The target was a bacterial polymerase beta nucleotidyltransferase domain-containing protein.

Target sequence: MTPQHYPEDQLKADILSIAKKHFDLLTTKIFIFGSRATDKGDDRSDIDLGIESNPPISLDSLQKFKEELDNLNTLYTIDVVNFNQVSSEFNKVASQKKIYLN

Starting minibinder sequence: SLIEELERILKEILEKVKKGEPVNMSYYIKQMKKVLKGLREELKGGPKARREMFRALAREAREFTNDFEELSKEERIIELNEMLKMVKDLAQ

All structures and binding effects described here were computed rather than measured.

## Variant 1: T65L+N66L

Both edits fell in the binder's third helix, where Thr65 rested against target Leu75. Its neighbor Asn66 made a backbone-to-backbone hydrogen bond with target His5 and also bonded to the backbone of Tyr6.

Predicted binding was reduced relative to the starting design, which remained the reference, the best design so far. The variant could not be placed reliably on the target. A leucine side chain cannot form hydrogen bonds, which may have mattered at position 66, but neither edit was tested alone.

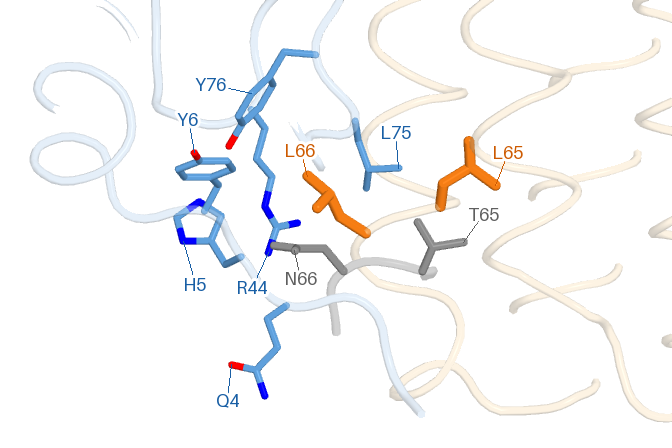
T65L+N66L near target His5, Tyr6 and Leu75, with old side chains in gray, new ones in orange and target residues in blue. Only one of the repeated predictions is pictured each time, with dashes for its possible hydrogen bonds; only those that persist from model to model count as bonds in the text.

## Variant 2: K33Y+A61G

Binder Lys33, in the second helix, hydrogen-bonded to the target backbone at Asp70, Leu72 and Thr74 and lay against Leu75. Ala61, in the third helix, only grazed that leucine.

The pair was computed to be unfavorable and was dropped. No dependable binding geometry emerged. A lysine ammonium group can donate to several carbonyl oxygens at once, which tyrosine probably could not imitate, and glycine may also have loosened its helix.

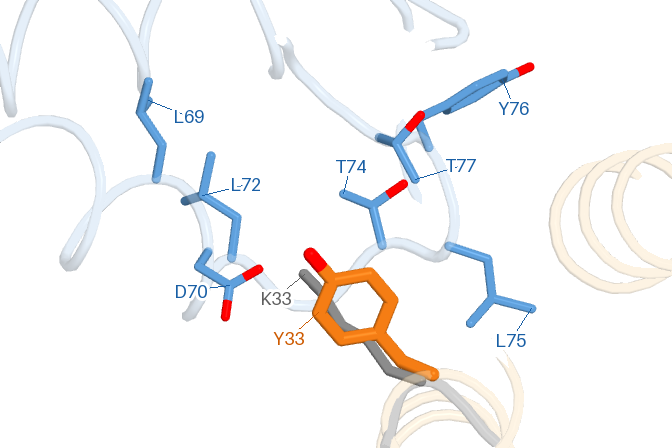
K33Y, laid onto the reference pose, near target Asp70, Leu72, Thr74 and Leu75.

## Variant 3: I29N+M32V

On the binder's second helix, Ile29 touched target His5, Asn73, Thr74 and Leu75, while Met32 also met Leu75.

The modelled interaction got weaker, and the reference was kept. The new contacts were uncertain, but a polar asparagine and a shorter valine would plausibly give target Leu75 less hydrophobic cover.

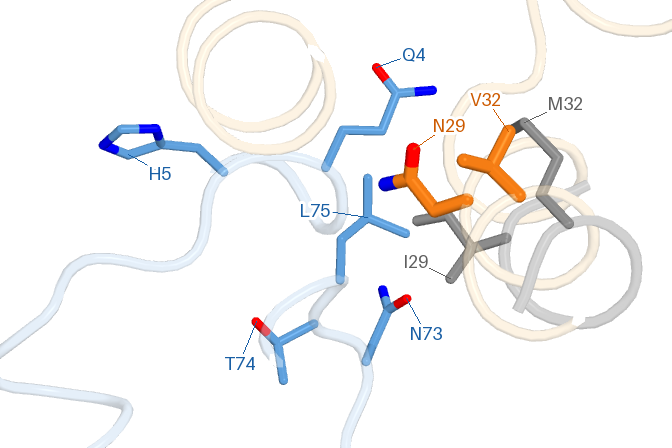
I29N+M32V beside target His5, Asn73, Thr74 and Leu75.

## Variant 4: A58H+E69M

These edits changed the binder's third helix, where Ala58 had no lasting contact with the target and Glu69 just brushed target Pro3.

Predicted binding was improved, and both edits passed into the new reference. His58 hydrogen-bonded to the backbone of target Leu75 and leaned on Thr77, whereas Met69 found no regular partner. Histidine may have bridged a gap that alanine could not span, although removing a negative charge near an acidic target could also have helped.

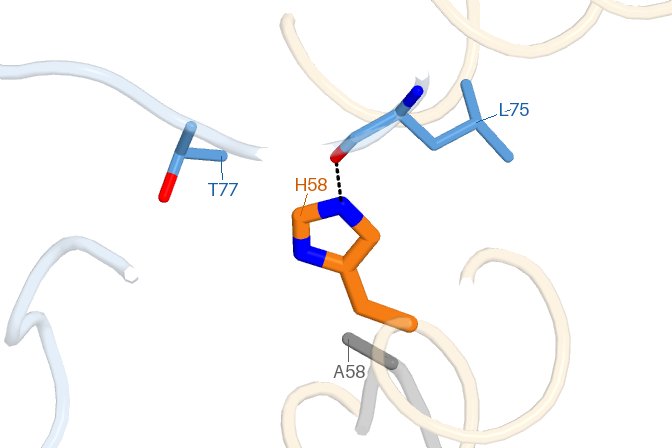
A58H with target Leu75 and Thr77.

## Variant 5: I29L+R62N

In the new reference, binder Ile29 lay along target Asn73, Thr74 and Leu75. Arg62, in the third helix, formed a salt bridge with target Asp46 and pressed against Leu75 and Tyr76.

This combination was computed to be strongly unfavorable and was discarded. Its placement on the target was unresolved. Asparagine lacks both the reach and the charge of arginine, and leucine branches differently from isoleucine, so the fit could have suffered at either site.

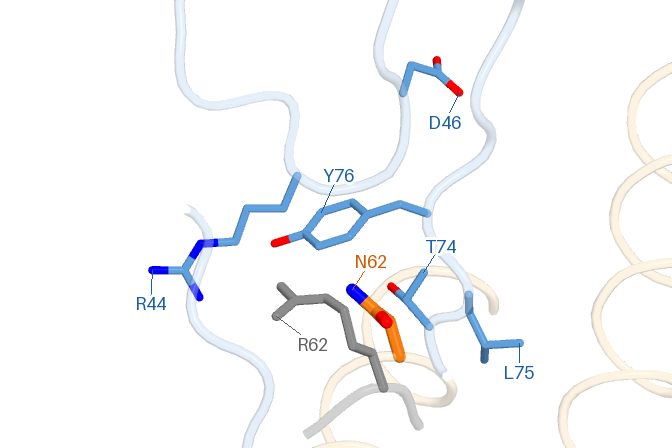
R62N near target Asp46, Leu75 and Tyr76.

## Variant 6: R51F+A61F

Phenylalanine replaced two residues of the binder's third helix: Arg51, which had a salt bridge to target Asp42, and Ala61, at the fringe of target Leu75.

Predicted binding was reduced, so the reference stood. No trustworthy pose was available to show why. Loss of the charge pair is one candidate, and crowding by a large ring at position 61 is another.

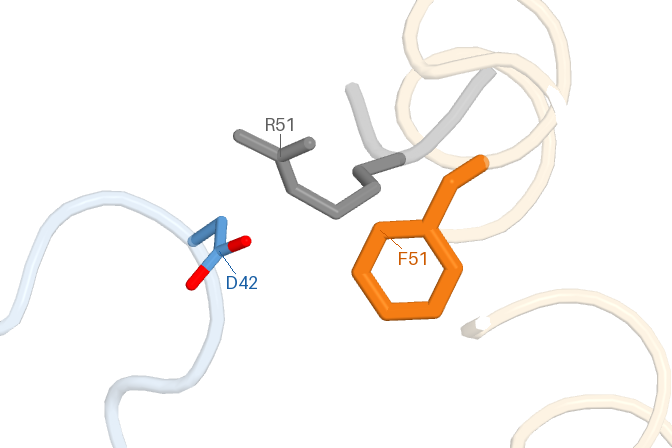
R51F beside target Asp42.

## Variant 7: K37R+R55K

Binder Lys37, in the second helix, paired with the carboxylate of target Asp70. Arg55, in the third, lay against target Asp42 and hydrogen-bonded to its backbone.

The exchange weakened the modelled interaction and was not kept. The bound arrangement was unclear. Since both edits preserved positive charge, side-chain length or hydrogen-bond geometry probably mattered at one or both positions.

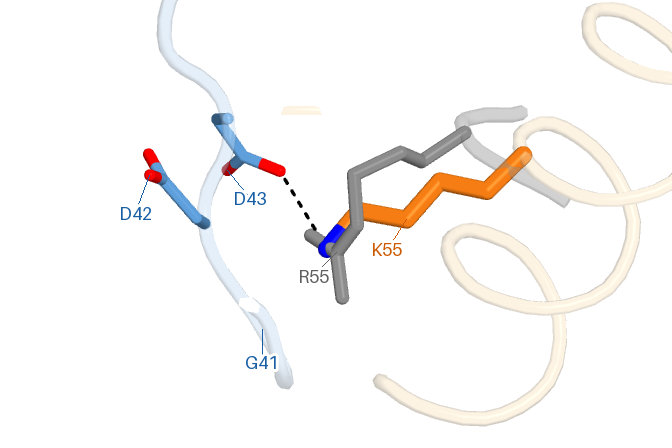
R55K near target Gly41, Asp42 and Asp43.

## Variant 8: H58N

This single edit replaced binder His58, which bonded to the backbone of target Leu75 and touched Thr77.

Asparagine was computed to be unfavorable, and histidine stayed. Although the variant had no well-defined pose, the comparison showed that the histidine mattered in its own right. Asparagine can also donate a hydrogen bond, so the ring's reach or packing surface was probably what it lacked.

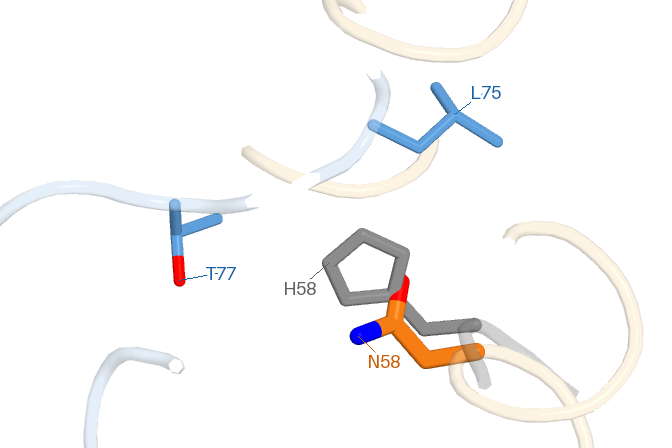
H58N with target Leu75 and Thr77.

## Variant 9: K33H+K44N

Binder Lys33 held the target backbone at Asp70, Leu72 and Thr74. Lys44, in a binder loop, made only glancing contact with target Asp43.

Predicted binding was sharply reduced, and both lysines were retained. The new contacts could not be assigned. Histidine is shorter than lysine and mostly neutral, so it likely served those carbonyls poorly, though the second lost charge may have added to the cost.

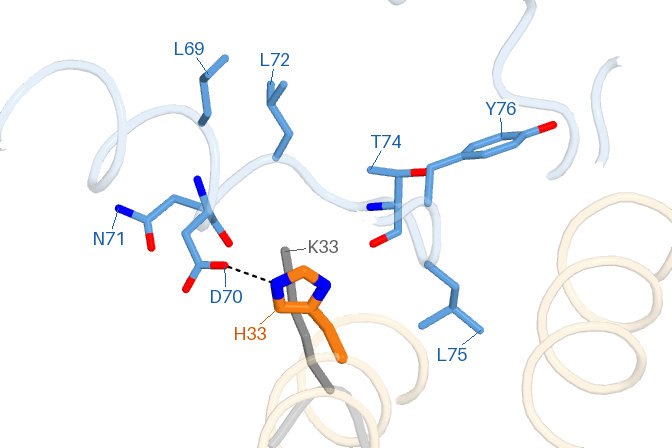
K33H near target Asp70, Leu72, Thr74 and Leu75.

## Variant 10: R55Y

Here binder Arg55, with its hydrogen bond to the backbone of target Asp42, was edited alone.

Predicted binding was essentially unchanged, and the reference stayed as it was. Tyr55 settled against target Asp42 and Asp43 without that bond. Contact through the ring may have made up the difference, or the bond may have been worth little.

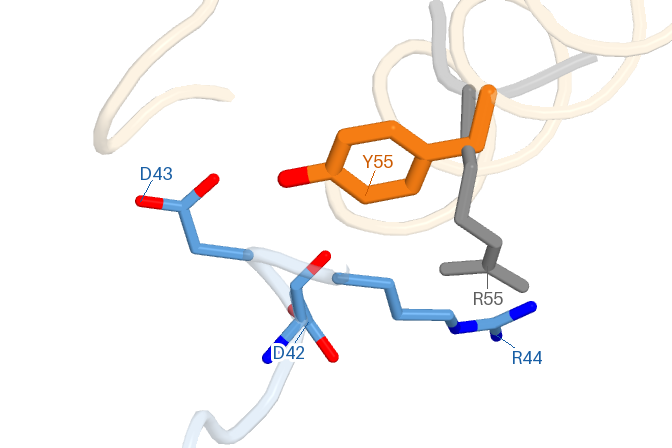
R55Y beside target Asp42, Asp43 and Arg44.

## Variant 11: R55D

The same binder arginine, still next to target Asp42, became aspartate.

The modelled interaction got weaker, and the edit was set aside. Asp55 only skimmed target Arg44, and binder Arg51 lost its salt bridge with target Asp42. A carboxylate was probably repelled by the target's Asp42 and Asp43, disturbing a neighboring contact as well.

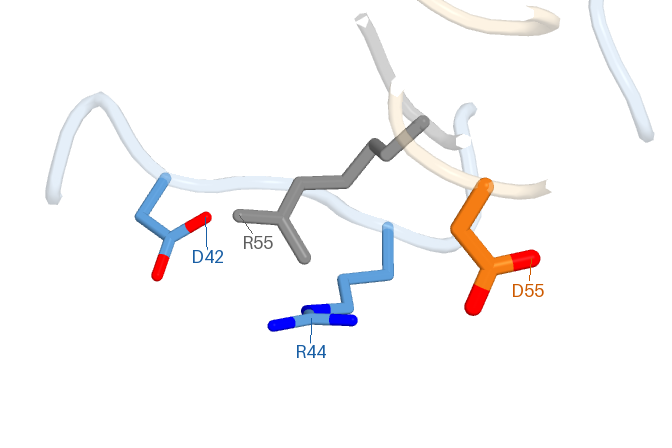
R55D with target Asp42 and Arg44.

## Variant 12: K33E

Glutamate took the place of binder Lys33, the hydrogen-bond donor to target Asp70, Leu72 and Thr74.

The edit was computed to be highly unfavorable and was rejected. No reliable complex was obtained, but the chemistry suggests a reason: glutamate cannot donate to backbone carbonyls, and it would bring negative charge to oxygens that already carry a partial negative charge.

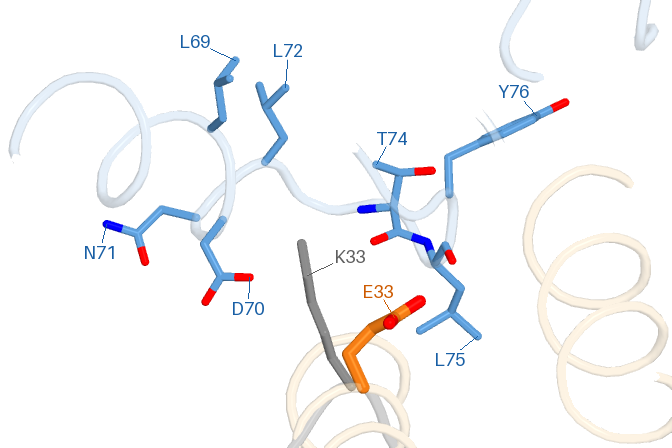
K33E, laid onto the reference pose, near target Asp70, Leu72 and Thr74.

## Variant 13: K33G

This edit removed the side chain of binder Lys33, which lay against target Leu75 in addition to bonding with the nearby backbone.

Predicted binding was reduced, though less than with glutamate, and the reference held. The pose was again uncertain. Glycine adds neither bulk nor charge, so the loss suggests that lysine itself contributed, with a more flexible helix as a possible further cost.

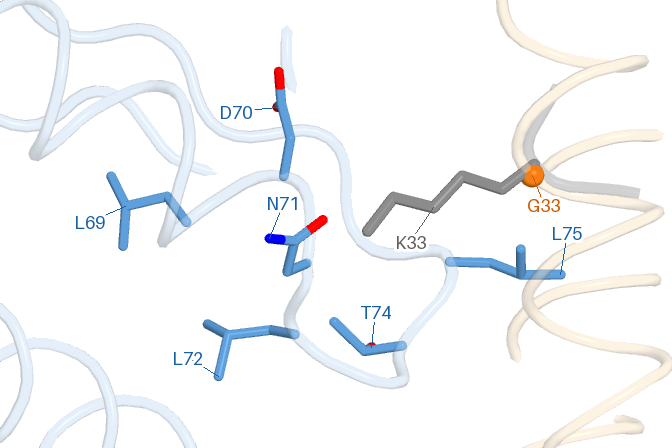
K33G near target Asp70, Leu72, Thr74 and Leu75.

## Variant 14: R62W+E63K

Binder Arg62 bridged to target Asp46 and touched Leu75 and Tyr76. Next to it in the third helix, Glu63 had no consistent target partner.

The modelled interaction got stronger, making this variant the reference. Trp62 spread across target Arg44, Ser45, Leu75 and Tyr76, while Lys63 made no lasting contact. Salt bridges shifted too: binder Arg40 gained one with target Asp79, binder Arg55 paired with target Asp43 and Asp46, and binder Arg51 lost target Asp42. The broad indole may have fitted this surface better, and E63K may have increased attraction to the acidic target. Their contributions were not separated.

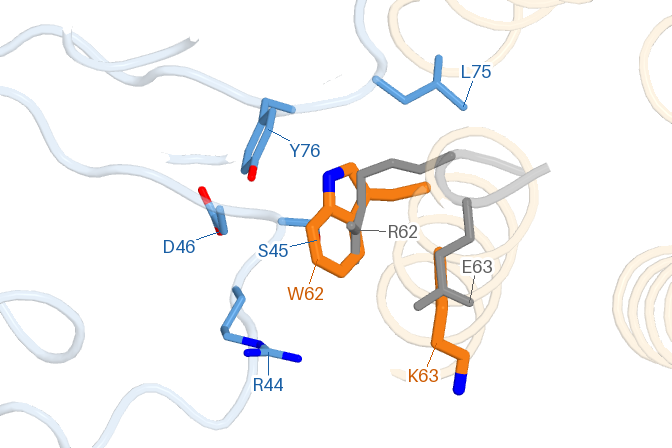
R62W+E63K with target Arg44, Ser45, Asp46, Leu75 and Tyr76.

## Variant 15: I29M

Binder Ile29, in contact with target Asn73, Thr74 and Leu75, became methionine.

Predicted binding was greatly reduced, so isoleucine remained. Met29 still reached target Asn73 and Thr74 but no longer Leu75, and binder Asn66 lost its packing against target Tyr6. Hydrophobicity alone appeared insufficient, and the compact, branched shape of isoleucine probably helped seat the binder.

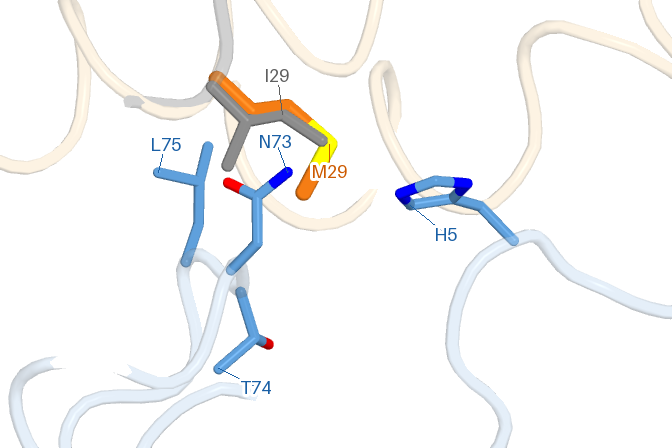
I29M beside target His5, Asn73, Thr74 and Leu75.

## Variant 16: R55Q

Glutamine replaced binder Arg55, which by now formed salt bridges with target Asp43 and Asp46.

The edit was computed to be about neutral and was not carried forward. Gln55 had no persistent target contact, while the backbone of binder Ser26 gained a hydrogen bond to target Asn73. That bond may have compensated, or the salt bridges may have added little, as is common when water competes for charged groups.

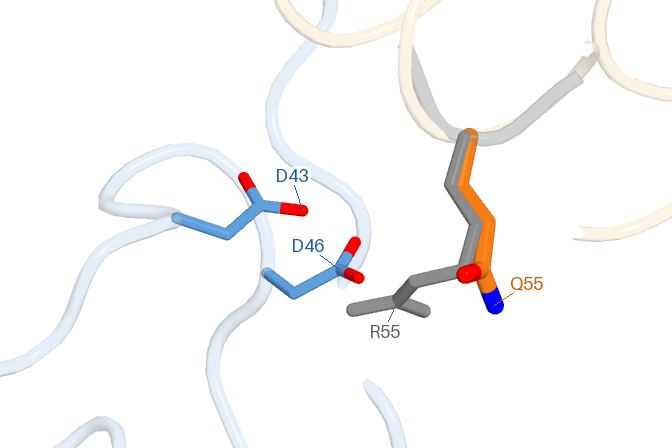
R55Q near target Asp43 and Asp46.

## Variant 17: E70R

Glu70, in the binder's third helix, had no stable contact with the target before it was changed to arginine.

The modelled interaction got much stronger, and the variant became the reference. Arg70 hydrogen-bonded to the backbone of target Thr2 and lay against Thr2 and Gln4. The backbone bond from binder Ser26 to target Asn73 appeared here too. The long side chain probably extended the interface along the target's N-terminus, and the charge reversal may also have helped.

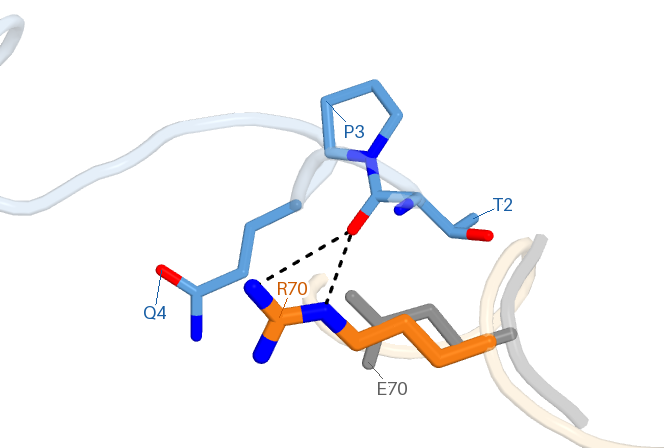
E70R with target Thr2, Pro3 and Gln4.

## The resulting design

The best design overall carried A58H+R62W+E63K+E69M+E70R. Its predicted binding was greatly improved over the start, and its interface was modelled with confidence.

Final sequence: SLIEELERILKEILEKVKKGEPVNMSYYIKQMKKVLKGLREELKGGPKARREMFRALHREAWKFTNDFMRLSKEERIIELNEMLKMVKDLAQ

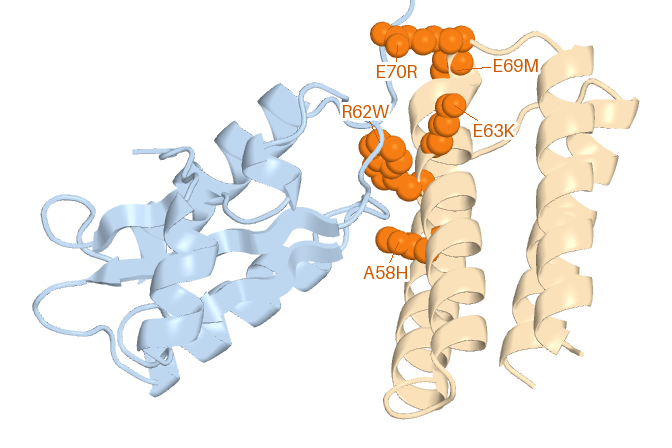
The final complex, with the target in pale blue, the binder in pale orange and side chains that differ from the start as orange spheres.

## What the predictions favor

The predictions favored a binder that surrounds target Leu75 and hydrogen-bonds to the backbone around it. Binder Ile29, Met32, Lys33, Leu36, Trp62 and Thr65 formed that enclosure. Single edits gave the clearest preferences: branched isoleucine at 29, lysine at 33 to donate to the carbonyls, and histidine at 58 to reach the backbone of target Leu75. A broad aromatic ring at 62 was favored in combination with Lys63.

Along the target's N-terminus, binder Asn66 and Asp67 supplied polar contacts, and arginine at 70 was strongly preferred to glutamate. Binder Lys37, Arg40 and Arg59 met target Asp70, Asp79 and Asp43 respectively, although not every salt bridge was needed, since position 55 tolerated glutamine.

The computed outcomes argued against acidic residues at binder positions 33 and 55, glycine at 33, methionine at 29 and asparagine at 58. Even a chemically similar replacement was risky where the binder closed around target Leu75.